# Nanobody variants against a phage tail assembly chaperone

The binder covers a mostly helical surface of a phage tail assembly chaperone, where a hydrophobic patch lies among charged side chains and next to a short acidic loop.

Target sequence: MAGKIKFTLTPQPTFKHKVPMPIPGAGFAEVEITFKHRSKAEFKEFMERAKEQDDDVALVMDVASGWELQEPFDQEHVGKLVDSYVGAARAIFTAYVDELIKARVGN

Starting nanobody (VHH) sequence: QLQLVESGGGLVQAGGSMRLSCAASRNIRLFVMGWHRQAPGKQRELVAKIFFGVPNYADSVKGRFTISRDNTKNTVYLQMNSLKVEDTAVYYCAARLFLSRESYWGQGTQVTVSS

Predicted complex (target, then binder):
């Protein structure tokens, strides 16, 4: 019953992907994040910025534009996420790059 | 936490090539890995860095040096071609966990380019 995504030369401006978030004492929970699509040139520029980044909120806001959570996706609530879950920004980043690289290289 | 061991330095003639290796004590996928160098009387400078297969280079080495990594061996390489006397320096392997301010450094390996 599942339809396949139709390949086009003009990709959608965003894509959704589930990110495993560690939940202390309960394993992990998948959180669906709406990520920003980036062209090859945009991805290179992003990676150059990311190498110097040390602000978790800024990183998450750079790669994502939404999530499935009830709270609004904004600086305040992203701040609560990364403060409450150590490593959340790295998990989000890893999922983002892995999905983009798969779409760029593995295709 | 993370130990880095450089190898491959030594003496080489100008115009020659040399490959440096940096072995890491654990998985390096989430680390920004890099090479820095310090020539006598100068400040340490970035030479190249690599993260998730995406490299950056200092202008002075573009087109001559290539950074690469082999995650299965937890090893980072610096291939240095068309070496110049001004490339003479102690070369340091460095690592920074992504989104962390802590850096880890190797002990350095001397590269000497003679005319």
């Amino acid at each position: 019953m599942a339809g396949k995504i139709k390949f086009t030369l003009t990709p959608q401006p965003t894509f959704k992907h589930k990110v495993p978030m560690p939940i202390p004492g309960a394993g992990f929970a998948e959180v669906e994040i709406t990520f920003k699509h980036r062209s090859k040139a945009e991805f290179k520029e992003f990676m150059e910025r990311a190498k110097e980044q040390d602000d978790d909120v800024a990183l998450v806001m750079d790669v994502a534009s939404g999530w499935e959570l009830q709270e609004p996706f904004d600086q305040e609530h992203v701040g609560k996420l990364v403060d409450s879950y150590v490593g959340a920004a790295r998990a989000i980043f890893t999922a983002y790059v892995d999905e983009l690289i798969k779409a760029r290289v593995g295709n | 936490q993370l130990q880095l061991v450089e190898s491959g330095g030594g003496l080489v003639q100008a115009g020659g090539s040399m490959r440096l290796s940096c072995a890491a004590s654990r998985n390096i996928r989430l680390f920004v890995m890099g090479w820095h160098r310090q020539a006598p009387g100068k400040q340490r400078e970035l030479v190249a860095k690599i993260f998730f297969g995406v490299p950056n280079y200092a202008d002075s080495v573009k087109g001559r040096f290539t950074i690469s990594r082999d995650n299965t061996k937890n090893t980072v390489y610096l291939q240095m071609n068309s070496l110049k006397v001004e490339d003479t320096a102690v070369y340091y392997c460095a690592a920074r966990l992504f989104l962390s301010r802590e850096s880890y450094w190797g002990q350095g390996t001397q590269v000497t380019v003679s005319s």

Residues are numbered sequentially along each chain, not by an antibody scheme. The target's patch includes Met47, Leu59, Phe93 and Val97, with Lys51, Glu52, Arg90 and Asp98 around it, and its loop runs from Gln53 to Asp55. All three binding loops of the nanobody (CDR1, CDR2 and CDR3) reach this surface.

Every structure and outcome here comes from computation rather than experiment. Each mutant is made from and compared with the working design, meaning the best so far, which is initially the starting sequence.

Mutant 1. Changing leucine 99 to glycine in CDR3 gives a loss in predicted affinity. The leucine lies against target Gln53, Asp54, Leu59, Ala89 and Arg90. With glycine, the binder adopts a different pose, in which this position only grazes target Val97 and Ile101. The leucine side chain likely helps locate CDR3 beside the acidic loop.

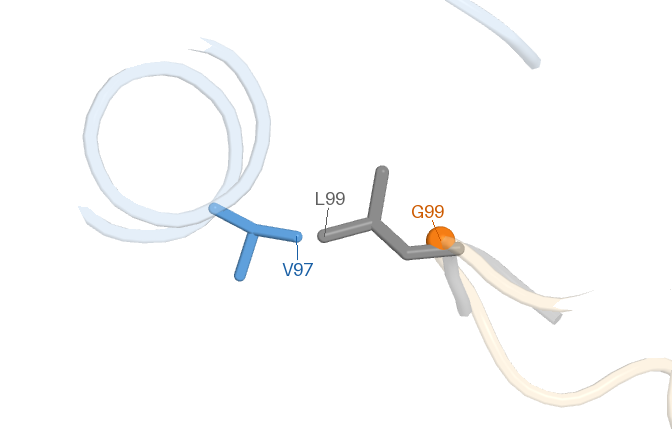
Leucine 99 to glycine near target Val97, with the old binder laid onto the new pose, the old side chain in gray, the new residue in orange and the target in blue. These views use one predicted model apiece and draw its polar contacts as dashes; the text counts only contacts that most of the models share.

Mutant 2. For arginine 29 to glycine in CDR1, binding is expected to fall. The arginine forms a salt bridge with target Asp98, whereas glycine makes no lasting contact. Losing that charge pair is the simplest explanation.

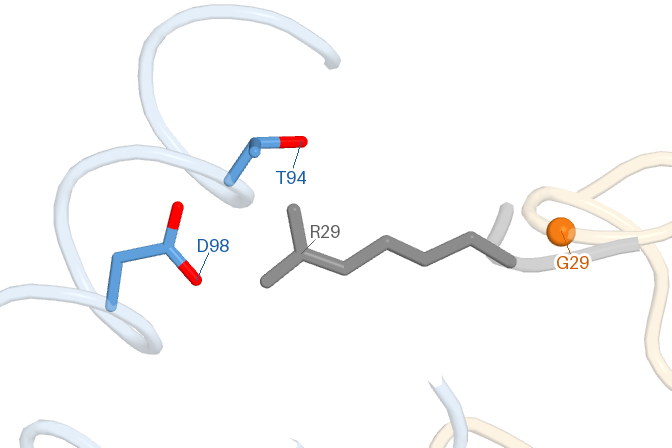
Arginine 29 to glycine, with target Thr94 and Asp98.

Mutant 3. Arginine 29 to asparagine with leucine 99 to tyrosine is a large predicted regression from the working design. The binder can no longer be placed reliably, so its new contacts are unknown. Asparagine has no charge to pair with target Asp98, and tyrosine may fit poorly beside target Leu59 and Ala89, but the two effects cannot be separated.

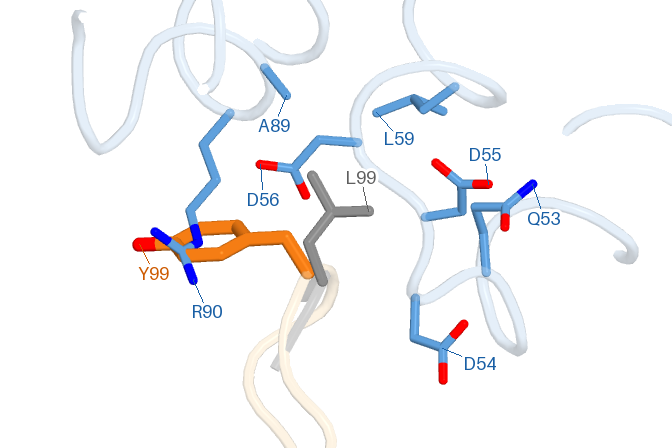
Leucine 99 to tyrosine, laid onto the earlier design's pose, with target Gln53, Asp54, Leu59, Ala89 and Arg90.

Mutant 4. Phenylalanine 52 to lysine in CDR2 is predicted to impair binding severely. The ring rests on target Met47, Phe93 and Val97, and the mutant has no dependable pose. Burying a charge among these nonpolar side chains would probably be costly.

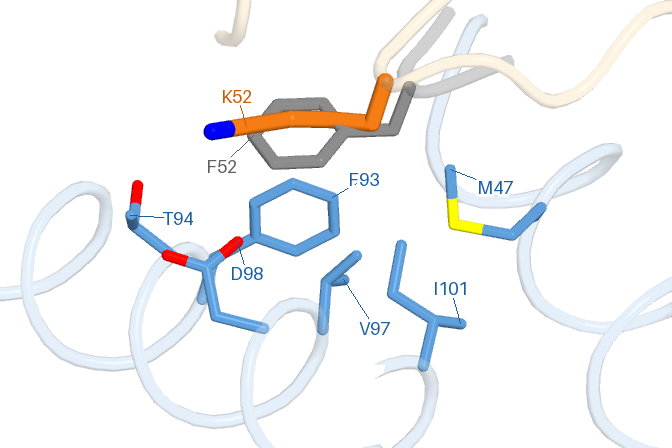
Phenylalanine 52 to lysine, with target Met47, Phe93 and Val97.

Mutant 5. Once phenylalanine 52 is changed to isoleucine, the modelled interaction weakens sharply. The binder's placement is again uncertain, although isoleucine is nonpolar. This suggests that hydrophobicity is not enough, and that target Met47, Phe93 and Val97 favor the reach and flat face of a ring.

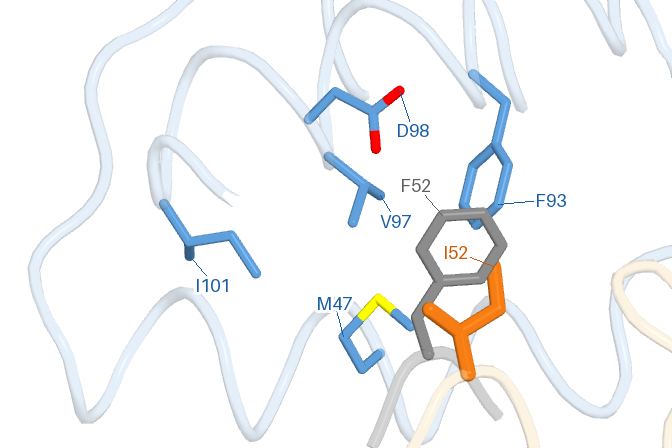
Phenylalanine 52 to isoleucine, with target Met47, Phe93 and Val97.

Mutant 6. Combining isoleucine 50 to aspartate with leucine 99 to isoleucine gives a large loss in predicted affinity. Binder Ile50 in CDR2 only brushes target Lys51, while binder Leu99 fits beside the acidic loop. No trustworthy pose emerges for the mutant. Aspartate might disturb the nanobody's own packing, or isoleucine's branching might suit position 99 badly, but neither substitution is tested alone.

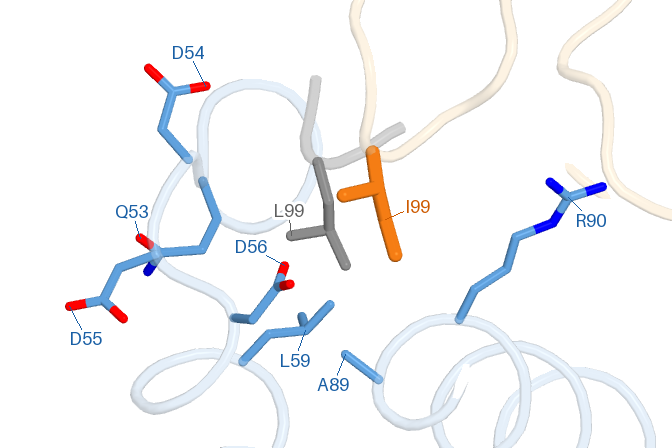
Leucine 99 to isoleucine, with target Gln53, Asp54, Leu59, Ala89 and Arg90.

Mutant 7. For valine 32 to glycine in CDR1, binding is expected to fall. The valine leans on target Lys51, and glycine gives up that contact. Binder Val54 also loses its packing against target Met47, as does binder Asn56 against target Lys51, so the valine may help seat CDR2. A new hydrogen bond from binder Asn71 to the backbone of target Asn107 evidently does not compensate.

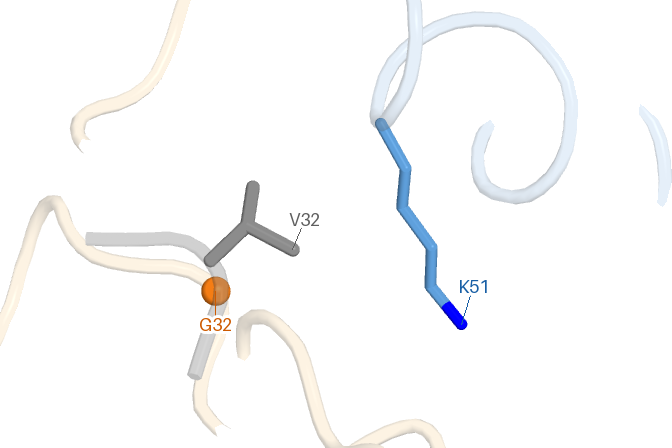
Valine 32 to glycine, with target Lys51.

Mutant 8. Arginine 96 to lysine in CDR3 shows essentially no predicted change from the working design. The arginine's hydrogen bond to the backbone of target Lys51 gives way to faint contact with target Lys51 and Gln53, and binder Leu97 loses its packing against target Arg90. These contacts seem dispensable, at least while the positive charge remains. The working design keeps arginine.

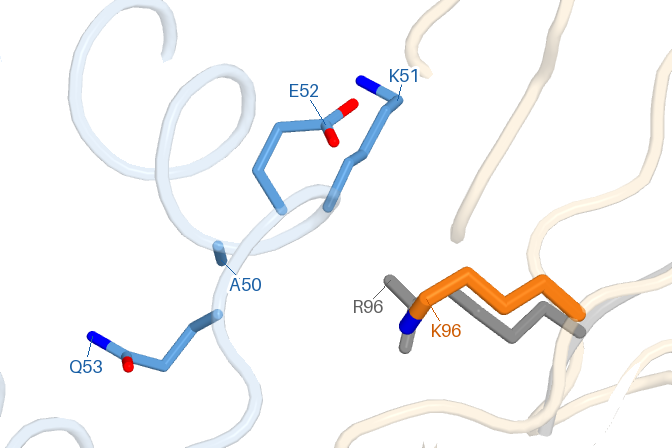
Arginine 96 to lysine, with target Ala50, Lys51, Glu52 and Gln53.

Mutant 9. Phenylalanine 98 to asparagine in CDR3 is predicted to impair binding greatly. The ring sits among target Ala50, Leu59 and Phe93, and the residue's backbone hydrogen-bonds to target Arg90. The mutant cannot be positioned with confidence, probably because a small polar amide is a poor partner for this nonpolar site.

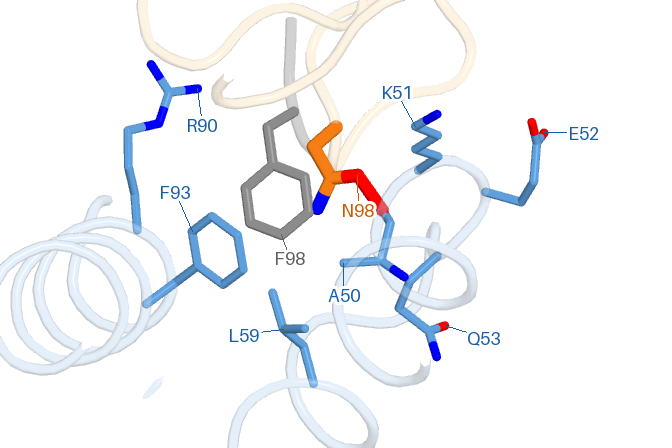
Phenylalanine 98 to asparagine, with target Ala50, Leu59, Arg90 and Phe93.

Mutant 10. Once glycine 53 in CDR2 is changed to isoleucine, the modelled interaction strengthens. Glycine has no stable contact and isoleucine only skims target Ile101, so direct contact explains little. Elsewhere, binder Leu30 gains packing against target Arg90 as binder Leu99 loses it, and binder Asn56 loses its packing against target Lys51. The binder may be settling a little differently. Ile53 is carried forward.

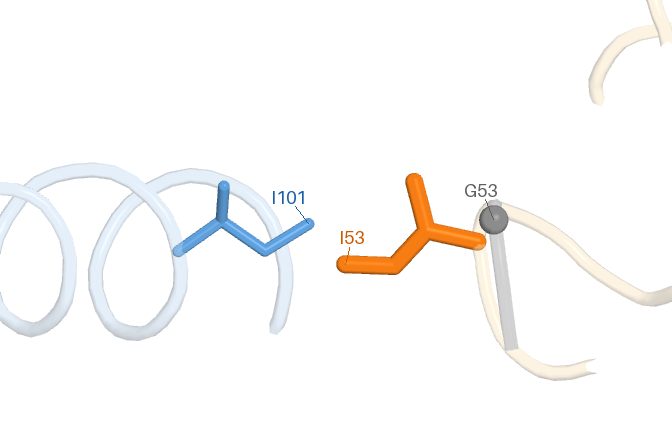
Glycine 53 to isoleucine, with target Ile101.

Mutant 11. Changing proline 55 to isoleucine in CDR2 gives a gain in predicted affinity. The proline lightly touches target Lys51 and the isoleucine has no consistent contact, so the benefit is probably indirect, perhaps from a freer backbone. Binder Ile53 now meets target Phe43, and binder Val54 trades its backbone hydrogen bond to target Lys51 for packing against it. The gain comes despite binder Lys49 approaching the like-charged target Lys51. Ile55 joins the working design.

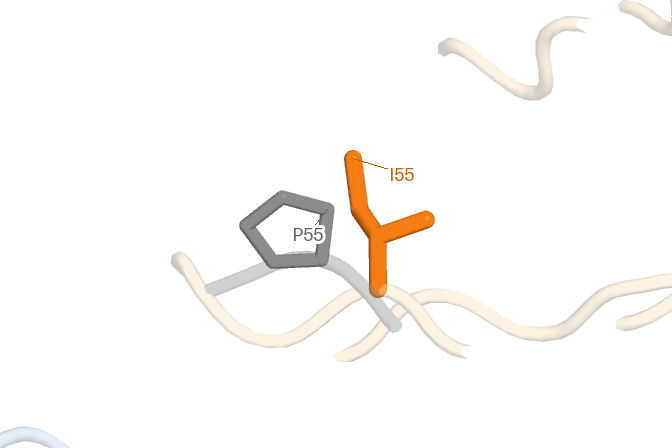
Proline 55 to isoleucine, with no target residue near enough to draw.

Mutant 12. For leucine 97 to tyrosine in CDR3, binding is expected to fall. Both side chains lie against target Arg90, but neighboring binder Phe98 loses its backbone hydrogen bond to that arginine. It also loses contact with target Ala50, which binder Phe51 picks up. The bulkier tyrosine may push CDR3 out of position.

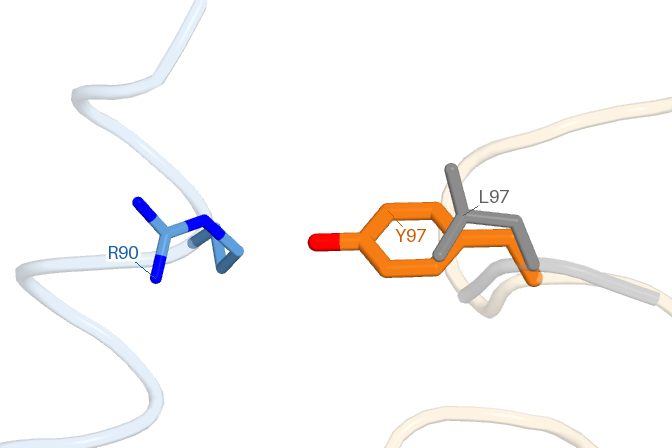
Leucine 97 to tyrosine, with target Arg90.

Mutant 13. Leucine 30 to tryptophan in CDR1 is a large predicted regression from the working design. The leucine contacts target Arg90 and Phe93, whereas tryptophan rests on target Thr94. The indole is probably too large for the leucine's place at the edge of the patch.

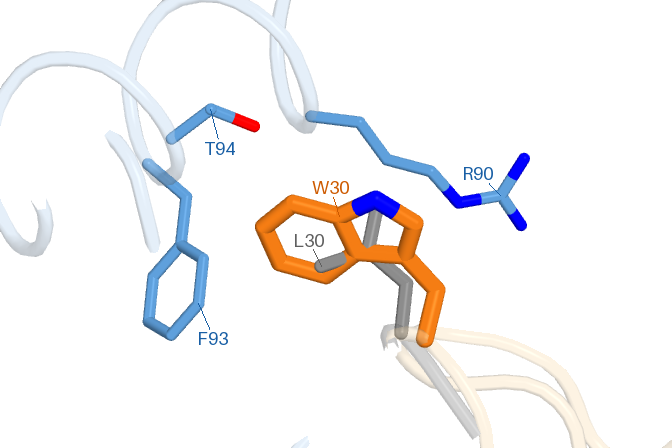
Leucine 30 to tryptophan, with target Arg90, Phe93 and Thr94.

Mutant 14. Valine 32 to glutamate with leucine 97 to tyrosine is predicted to impair binding severely. The original residues lie against target Lys51 and Arg90 respectively, and the mutant has no reliable placement. Tyrosine alone costs less in mutant 12, so glutamate appears to add harm despite the nearby positive charge. Together with mutant 7, this suggests that position 32 needs nonpolar contact with the lysine's hydrocarbon stem.

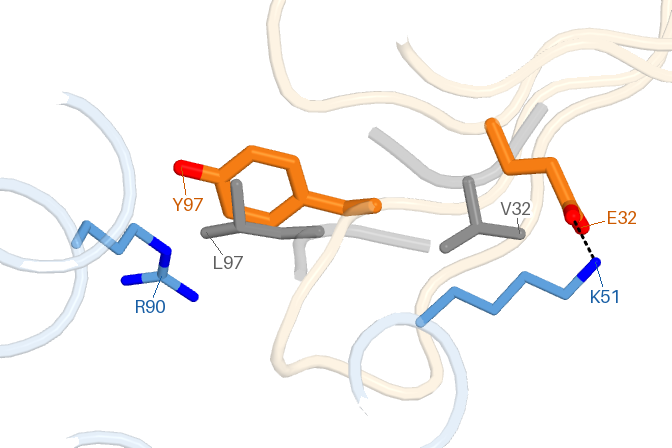
Leucine 97 to tyrosine and valine 32 to glutamate, with target Lys51 and Arg90.

Mutant 15. Once arginine 29 to glycine and leucine 99 to glycine are introduced together, the modelled interaction weakens greatly. The arginine pairs with target Asp98, and the leucine contacts target Gln53, Leu59 and Ala89. Each substitution alone is unfavorable in the starting design, and removing both anchors may be why the pose is now uncertain.

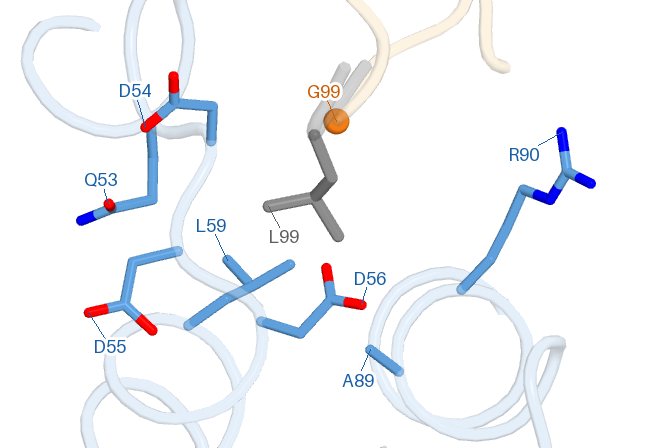
Leucine 99 to glycine, with target Gln53, Asp54, Leu59 and Ala89.

Mutant 16. Combining phenylalanine 98 to leucine with serine 100 to alanine in CDR3 gives a gain in predicted affinity. Leucine keeps the contacts with target Leu59 and Phe93 and the backbone hydrogen bond to target Arg90, while giving up target Ala50 and Lys51. Position 100 only grazes target Arg90 before and after. The contacts do not explain the gain, and neither substitution can be credited alone. The contrast with mutant 9 does suggest that position 98 needs hydrophobicity more than a ring. Both substitutions are carried forward.

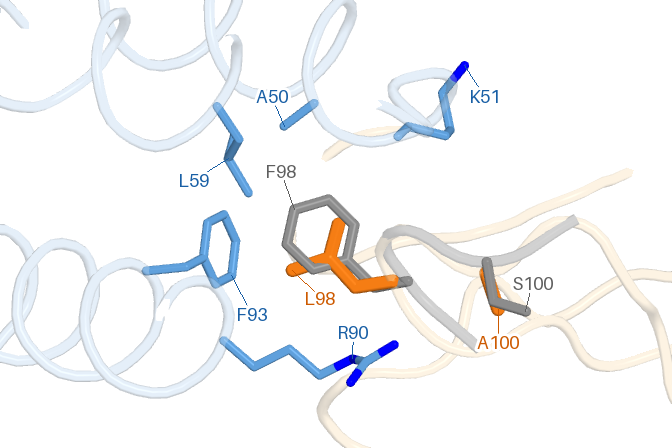
Phenylalanine 98 to leucine and serine 100 to alanine, with target Ala50, Lys51, Leu59, Arg90 and Phe93.

Mutant 17. For phenylalanine 52 to lysine in the updated working design, binding is expected to fall steeply. As in mutant 4, removing the ring from target Met47, Phe93 and Val97 leaves no credible pose. The substitutions adopted since then apparently do not relieve the dependence on it.

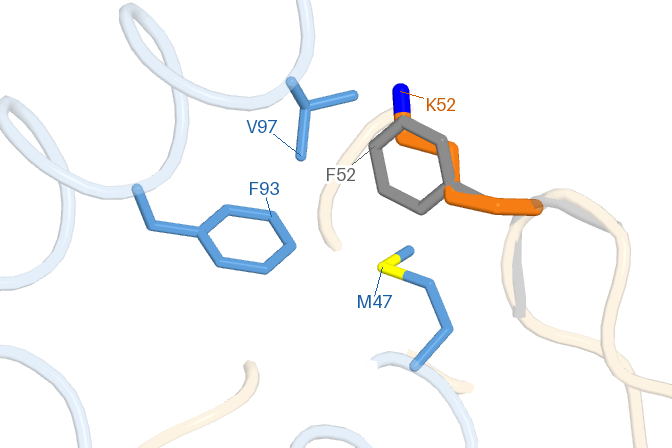
Phenylalanine 52 to lysine, laid onto the earlier design's pose, with target Met47, Phe93 and Val97.

Mutant 18. Arginine 29 to glycine is a predicted regression from the working design. The salt bridge to target Asp98 disappears, as in mutant 2, and glycine finds no steady partner. Binder Phe51 gains contact with target Ala50, which seems too little to offset the loss.

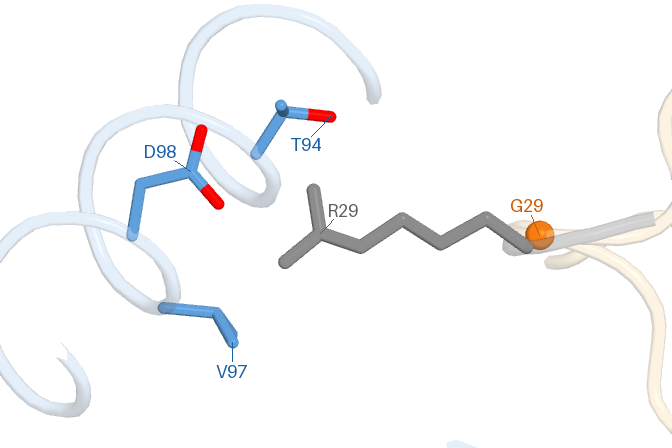
Arginine 29 to glycine, with target Thr94, Val97 and Asp98.

The best design overall is mutant 16, which carries glycine 53 to isoleucine, proline 55 to isoleucine, phenylalanine 98 to leucine and serine 100 to alanine. Its predicted binding is far better than that of the starting design, and its interface is modelled with confidence.

Final sequence: QLQLVESGGGLVQAGGSMRLSCAASRNIRLFVMGWHRQAPGKQRELVAKIFFIVINYADSVKGRFTISRDNTKNTVYLQMNSLKVEDTAVYYCAARLLLARESYWGQGTQVTVSS

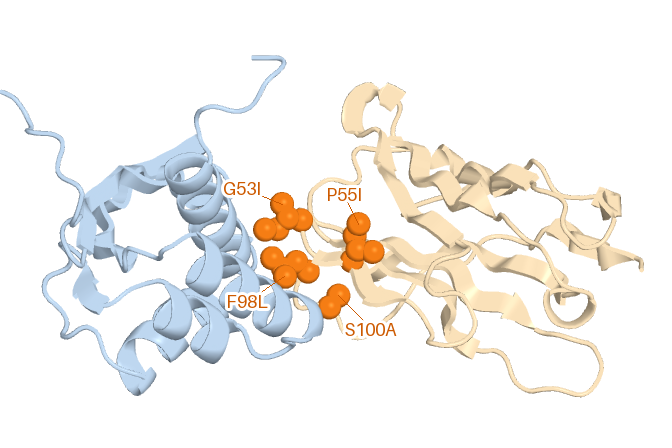
The whole final complex, with the target in pale blue, the binder in pale orange and the side chains that differ from the start as orange spheres.

Against this target, the predictions favor a well-fitted hydrophobic center. Binder Phe51 and Phe52 cover target Met47 and Phe93, with the ring at position 52 preferred to both replacements tried. Binder Leu98 and Leu99 meet target Leu59, and binder Val32 rests on target Lys51. Isoleucine is favored at binder position 53, where it ends up against target Phe43 and Lys44, and at position 55, where it seems to act indirectly.

Around that center, the predictions favor positive side chains facing the target's acidic ones, most clearly binder Arg29 opposite target Asp98. Binder Lys49 and Arg96 also pair with target Glu52, and binder Arg101 with target Asp54, though no mutant removes those charges. The changes to avoid in the binder are glycine at 29, 32 or 99, lysine or isoleucine at 52, a small polar residue at 98, bulky aromatics at 30 or 97, and probably a negative charge at 32.